Designing a minibinder against a methylated-DNA-[protein]-cysteine S-methyltransferase DNA binding domain-containing protein from Bacteria candidate phyla

Target: MPVDSFSERVIRVIGKIPKGKAATYGQIAAMVYSPRAARMVGQVLRHLPRRMTAPWHRVINSKGMISIENLNVPKPEQARRLQEEGIAVSFRDGNYWVDLKKYLWNPK

Starting binder: DDSEEIDKFLKMAKENAKYGYLIDVAIVLDGLIKDLFKEMSKKQREEVREILEAYKDKSPKAKALLKDFEKAEEEDNQ

Predicted complex (target, then binder):
């Protein structure tokens, strides 16, 4: 069995985020390897295809902001997907924001 | 700590390179160069260089990352 690629590990962890919850890049990075890998996680998400089954839209930055522009899915669409799951998203100063105190995934 | 974490990333990059996951290799090395360069030892930096040199003629991304690596070296010497 070949070794899982970094991208495959990221996708697997992201697949565990429950509907209605959000996770940060650093949180995903820590679950894969190390919180120091947050940039690497962001690069994986930036290149995911539009029809990706894993819920990458649930991943945002540590300030609660939608910060990565996926090459195939624009930020307003990510915001809309979160809203459809019951996550409140506000728009201010040109950015989309989620209250992490309310919606942060807390895996057991 | 930082050194142990960097070795884990290097091991992953080498394993991904062995199996031909070159996009993932590039992602990991980009993160090391951009975020962890100053924390890397001389030996760890040489390991990064060796991977990039091995693939520079087979991957435009690896060639570009080698230039980023050389730029980081120059900035660190100032």
């Amino acid at each position: 069995m070949p070794v899982d690629s970094f991208s495959e590990r990221v996708i697997r962890v992201i697949g565990k985020i429950p509907k209605g919850k959000a996770a940060t890049y650093g949180q995903i990075a820590a679950m894969v390897y190390s919180p120091r890998a947050a940039r690497m996680v962001g690069q994986v998400l930036r290149h995911l295809p539009r029809r990706m089954t894993a819920p990458w839209h649930r991943v945002i930055n540590s300030k609660g902001m939608i910060s990565i522009e996926n090459l195939n899915v624009p930020k307003p669409e990510q915001a809309r997907r979160l809203q459809e799951e019951g996550i409140a998203v506000s728009f201010r100063d040109g950015n989309y924001w989620v209250d992490l105190k309310k919606y942060l995934w807390n895996p057991k | 700590d930082d050194s142990e974490e960097i070795d884990k990333f290097l091991k992953m990059a080498k394993e991904n390179a062995k199996y031909g996951y070159l996009i993932d290799v590039a992602i990991v090395l980009d993160g090391l160069i951009k975020d962890l360069f100053k924390e890397m030892s001389k030996k760890q930096r040489e390991e990064v260089r060796e991977i990039l040199e091995a693939y520079k003629d087979k991957s435009p991304k690896a060639k570009a990352l080698l230039k980023d690596f050389e730029k980081a070296e120059e900035e660190d010497n100032q």

All structures and binding changes here are computed, not measured.

1. Q: The binder's Met12, in helix 1, rests against the target's Phe6 and Tyr33, and Ile27, in helix 2, against Phe6, Met40, Gln43 and Val44. Does M12Y/I27N retain, exceed or fall short of the starting design's predicted binding? A: It falls far short, with no reliable placement on the target. Polar asparagine probably suits this mostly hydrophobic patch poorly, though the bulkier tyrosine may also hurt.

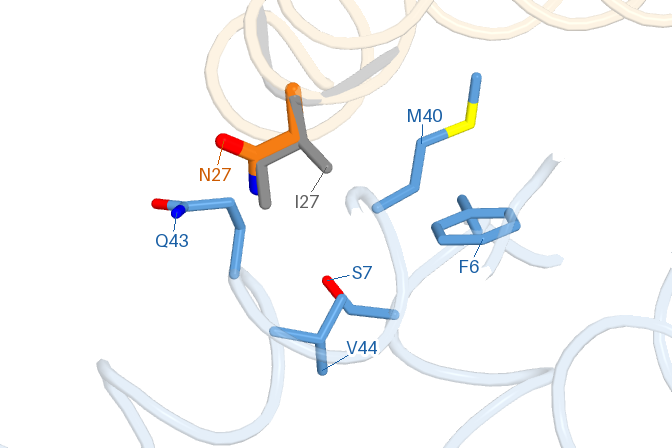
I27N overlaid on the earlier pose near target Phe6, Met40, Gln43 and Val44, with the old side chain gray, the new orange and the target blue. Throughout, dashed lines are the polar contacts of just the one model drawn; the text goes by what most predictions agree on, which may be fewer bonds.

2. Q: The binder's Asp2 forms a salt bridge with target Arg36, while its loop residue Tyr21 touches Val3 and Ser5 and hydrogen-bonds to Val3's backbone. Assume D2L/Y21D is introduced. Is binding predicted to drop? A: Yes, steeply, and no dependable complex emerges. Losing either the charge pair or the aromatic contact could be responsible.

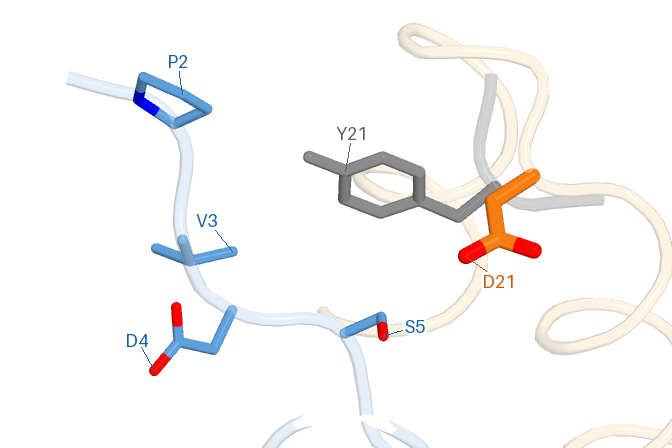
Y21D beside target Pro2, Val3, Asp4 and Ser5.

3. Q: In binder helix 2, Ala26 has no steady contact and Lys34 lies against target Arg39. True or false: A26Y/K34F is predicted to outperform the starting design. A: True, and it becomes the running best. Tyr26 grazes the target's Gln43 and His47, and Phe34 lies against Arg39. Binder Asp30 takes over Asp35's salt bridge to Arg39 and hydrogen-bonds to Gln43. Removing a positive charge beside arginine may help, but neither mutation is tested alone.

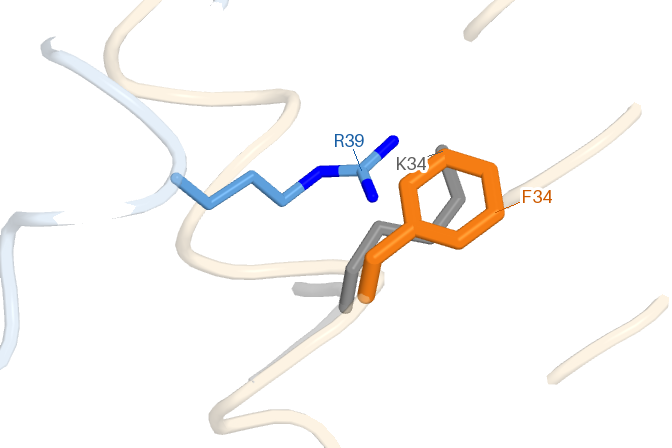
K34F beside target Arg39.

4. Q: Lys61, in binder helix 4, hydrogen-bonds to target His47. With K61E, is predicted binding tightened or loosened? A: Seemingly neither, so the running best stands. Glu61 makes no lasting contact, suggesting that the hydrogen bond is dispensable.

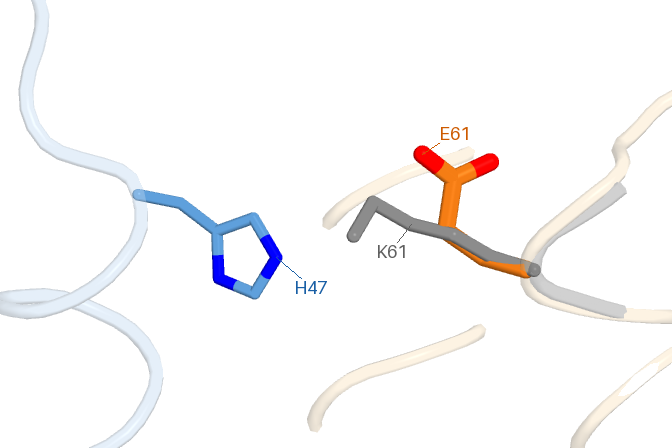
K61E near target His47.

5. Q: The binder's Ile27 sits against target Phe6, Met40, Gln43 and Val44, and its Phe34 against Arg39. Is I27V/F34L a predicted gain, loss or neutral change? A: A large loss, leaving the binder's placement uncertain. Valine is hydrophobic but one carbon smaller, so it may underfill the patch, although F34L could share the blame.

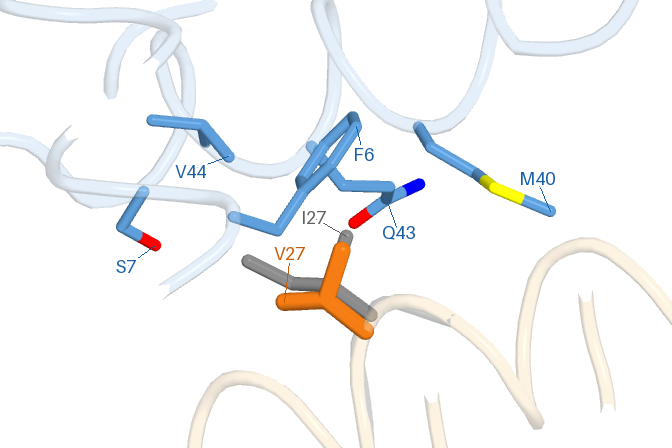
I27V with target Phe6, Ser7, Met40, Gln43 and Val44.

6. Q: Glu5, in binder helix 1, hydrogen-bonds to target Ser34 and touches Arg36. Does E5F retain, exceed or fall short of the running best's predicted binding? A: It retains it, and is not adopted. Phe5 leans on both residues without the hydrogen bond, while contacts near the target's N-terminus rearrange. Packing may compensate for the lost bond.

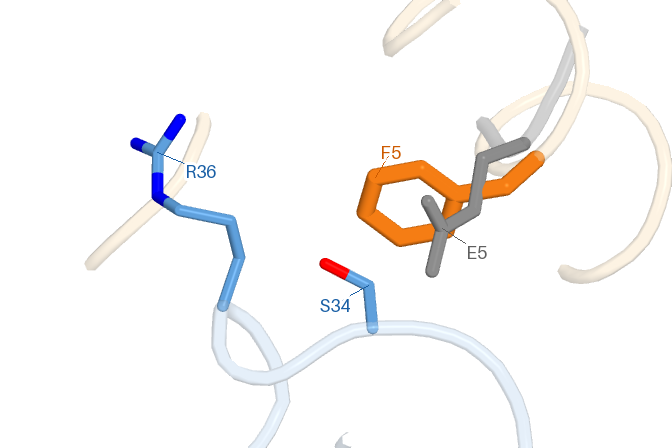
E5F by target Ser34 and Arg36, with the old binder overlaid on the new pose.

7. Q: Assume I27R replaces the binder isoleucine that meets target Phe6, Met40, Gln43 and Val44. Is binding predicted to drop? A: Yes, sharply, and no convincing pose remains. This lone mutation shows that position 27 matters, presumably because a long, charged side chain is costly to bury there.

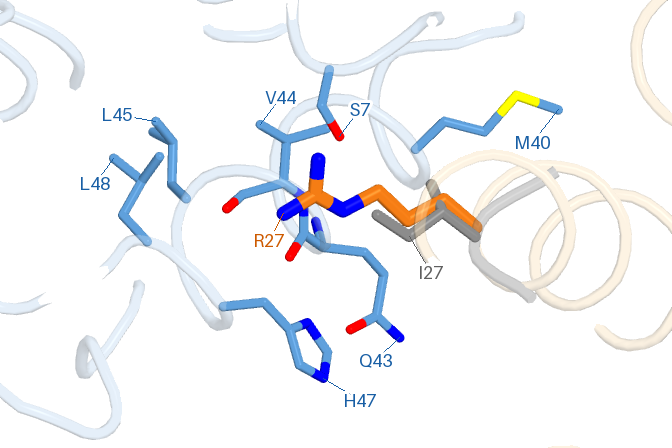
I27R overlaid on the earlier pose near target Met40, Gln43, Val44 and His47.

8. Q: The binder's Glu5 contacts target Ser34 and Arg36, and its Phe34 contacts Arg39. True or false: E5D/F34K is predicted to outperform the running best. A: False, the two roughly tie, and the running best stays. Asp5 keeps the hydrogen bond to Ser34, Lys34 touches Arg39, and that arginine's salt bridge returns from binder Asp30 to Asp35. Phe34 therefore looks inessential, which casts doubt on its share of step 3's gain.

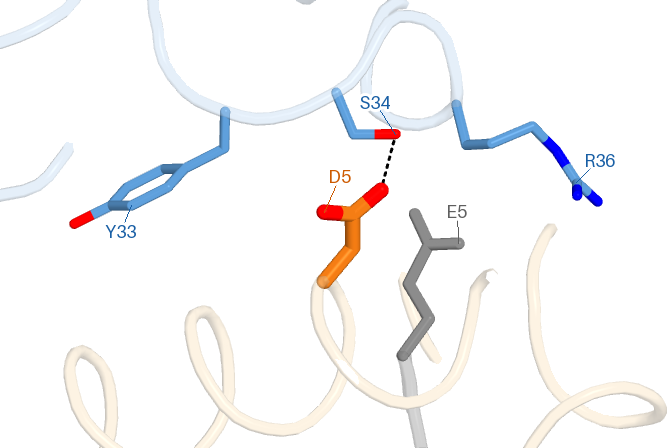
E5D near target Tyr33, Ser34 and Arg36.

9. Q: Tyr19, in binder helix 1, lies against target Val3. With Y19R, is predicted binding tightened or loosened? A: Apparently neither, and Tyr19 stays. Arg19 hydrogen-bonds to Val3's backbone while binder Tyr21 stops doing so, perhaps an even trade.

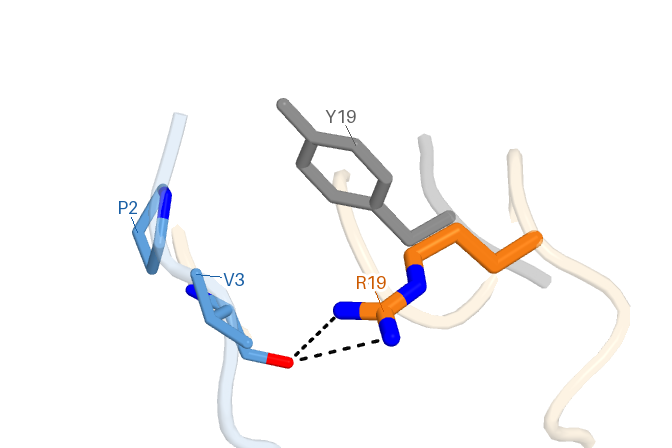
Y19R beside target Pro2 and Val3.

10. Q: Asn16, also in binder helix 1, hydrogen-bonds to the backbone of target Phe6. Is N16Y a predicted gain, loss or neutral change? A: A gain, and the new running best. Tyr16 still bonds to that backbone and also presses against Val3, Ser5 and Phe6. The ring likely helps by covering more surface without sacrificing the polar contact.

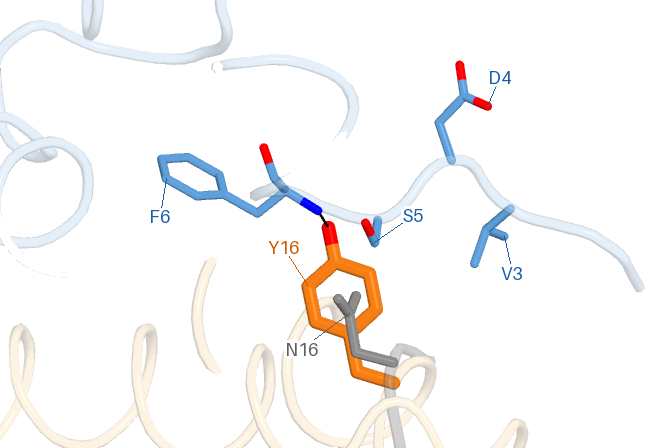
N16Y with target Val3, Asp4, Ser5 and Phe6.

11. Q: The binder's Tyr19 now touches target Met1, and its Tyr26 touches His47. Does Y19S/Y26F retain, exceed or fall short of the running best's predicted binding? A: It falls short and is dropped. Neither replacement holds a steady contact, and binder Lys61 loses its hydrogen bond to His47. Serine may be too short, or the Tyr26 hydroxyl may matter; this pair cannot tell us which.

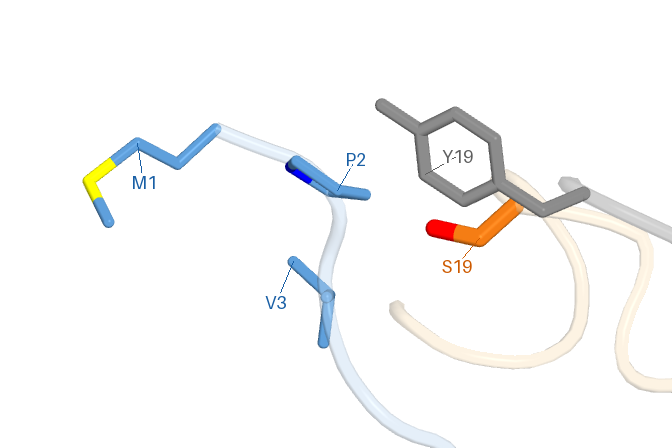
Y19S near target Met1, Pro2 and Val3.

12. Q: Ala64, in binder helix 4, has no regular contact with the target. Assume A64K is introduced. Is binding predicted to drop? A: No, it is predicted to stay level, and the running best stands. Lys64 makes no steady contact either, probably because it lies outside the interface.

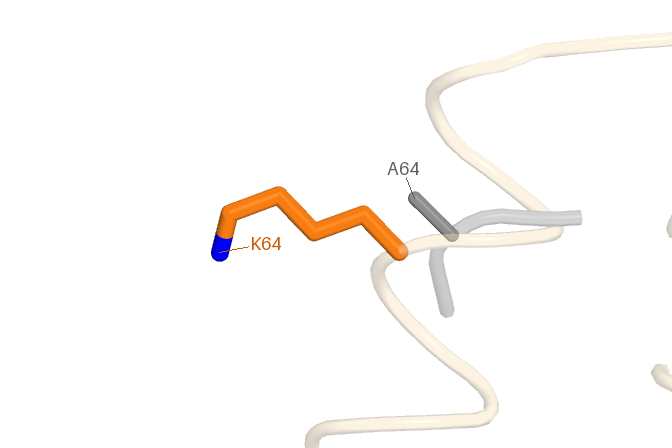
A64K, with no target residue close enough to draw.

13. Q: In binder helix 4, Lys61 hydrogen-bonds to target His47, while Glu74 has no steady partner. True or false: K61E/E74Y is predicted to outperform the running best. A: False, they are about even, so neither mutation is kept. Glu61 only brushes His47, and Tyr74 finds no partner. Again, this helix seems to contribute little directly.

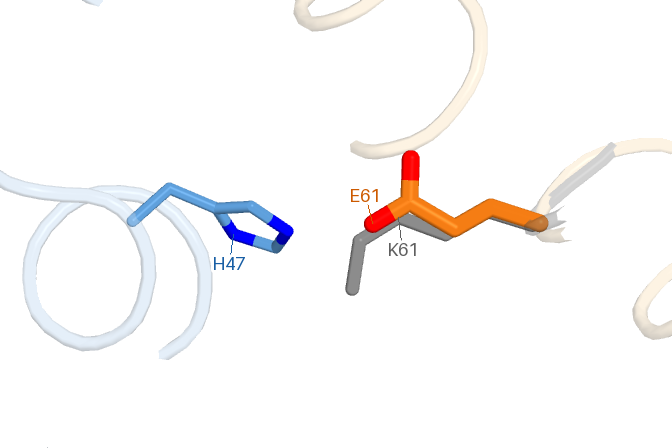
K61E beside target His47.

14. Q: The binder's Ile27 currently rests on target Met40, Gln43 and Val44. With I27N, is predicted binding tightened or loosened? A: Greatly loosened, by the look of it, with no trustworthy pose. Asparagine alone is enough to disrupt this design, supporting step 1's inference that the patch needs hydrophobic bulk.

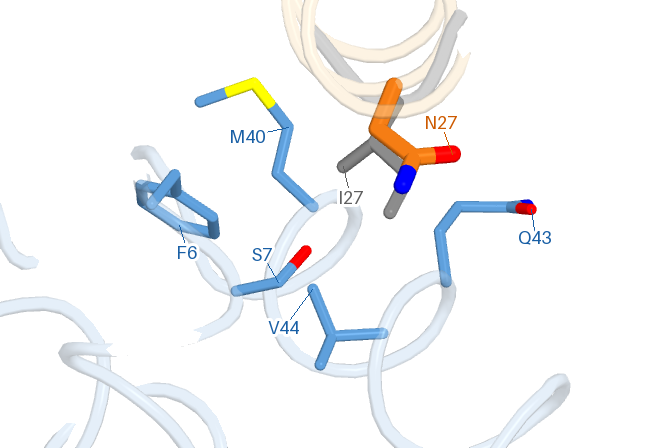
I27N with target Phe6, Ser7, Met40, Gln43 and Val44.

15. Q: The binder's Asp2 pairs with target Arg36, and its Tyr16 covers Val3, Ser5 and Phe6, bonding to Phe6's backbone. Is D2E/Y16N a predicted gain, loss or neutral change? A: A loss, so it is discarded. Glu2 preserves the salt bridge, but Asn16 touches only Ser5. Given step 10, removing the ring is the likelier cause.

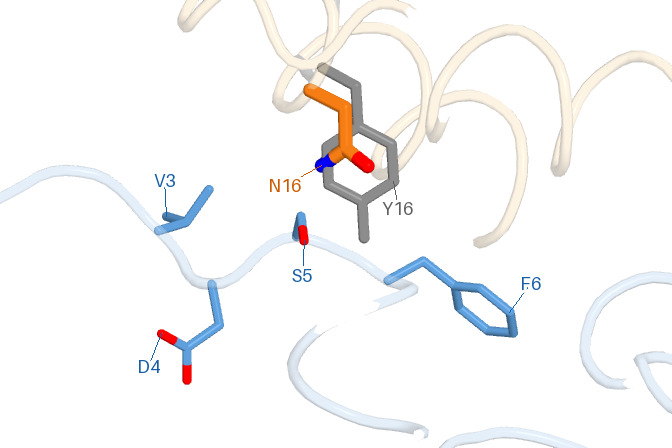
Y16N near target Val3, Asp4, Ser5 and Phe6.

16. Q: Phe9, in binder helix 1, contacts target Tyr33, Arg36, Ala37 and Met40, while Glu46, in helix 3, has no steady contact. Does F9L/E46K retain, exceed or fall short of the running best's predicted binding? A: It exceeds it, and both mutations carry forward. Leu9 keeps only Tyr33 and Met40, and Lys46 has no lasting partner. Binder Asp24 gains a hydrogen bond to target Ser5, but Glu5 loses its contacts with Ser34 and Arg36. These contacts do not clearly explain the gain, and neither mutation can claim it alone.

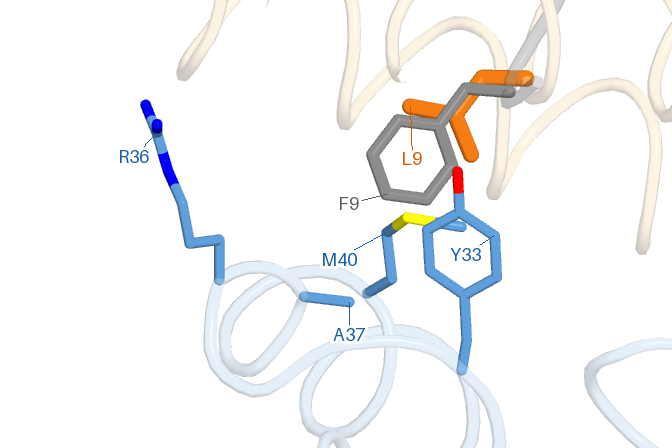
F9L with target Tyr33, Arg36, Ala37 and Met40.

17. Q: Gly31, in binder helix 2, just grazes target Met40. Assume G31A is introduced. Is binding predicted to drop? A: No, it is predicted to rise, and the mutation is kept. Ala31 settles against Met40. Its methyl group probably fills a small gap, and alanine also favors a helix more than glycine does.

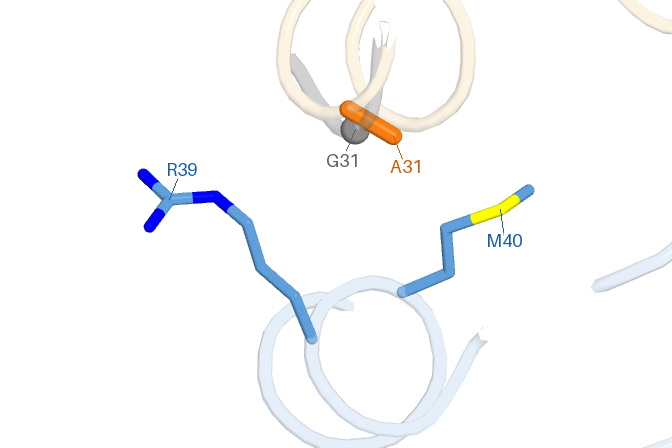
G31A beside target Arg39 and Met40.

The overall best design carries F9L/N16Y/A26Y/G31A/K34F/E46K. It has a confidently modelled interface and is predicted to bind far better than the start.

Final binder: DDSEEIDKLLKMAKEYAKYGYLIDVYIVLDALIFDLFKEMSKKQRKEVREILEAYKDKSPKAKALLKDFEKAEEEDNQ

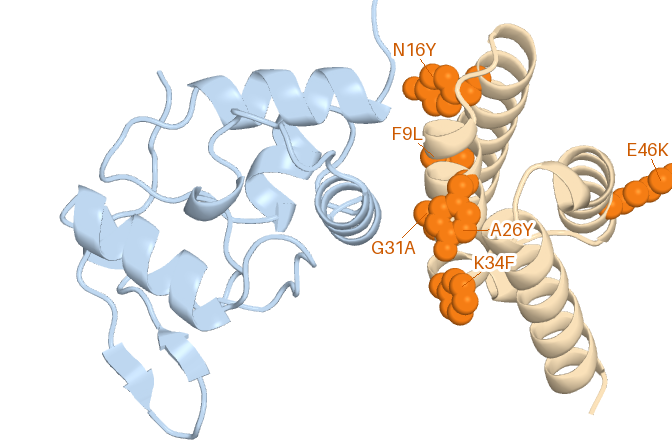
The final complex, with the target pale blue, the binder pale orange and side chains that differ from the start as orange spheres.

The predictions favor a hydrophobic center, with binder Ile27 against the target's Phe6, Met40, Gln43 and Val44, and a small alanine at 31 against Met40. They also favor tyrosine at 16, where it both packs and hydrogen-bonds at target Phe6. Leucine at 9, against Tyr33 and Met40, and tyrosine at 26, against His47, belong to the best design, though each arrives with another mutation.

Around this center, the modelled binder pairs Asp2 and Glu5 with target Arg36, and Asp30 with Arg39, while Asp24 hydrogen-bonds to Ser5 and Ser7. Binder positions 5, 61 and 64 tolerate the substitutions tried, and 19 accepts arginine.

Above all, the predictions argue against polar or charged residues at 27, and even valine is suspect there. They also disfavor returning to asparagine at 16, and making the paired changes D2L/Y21D or Y19S/Y26F.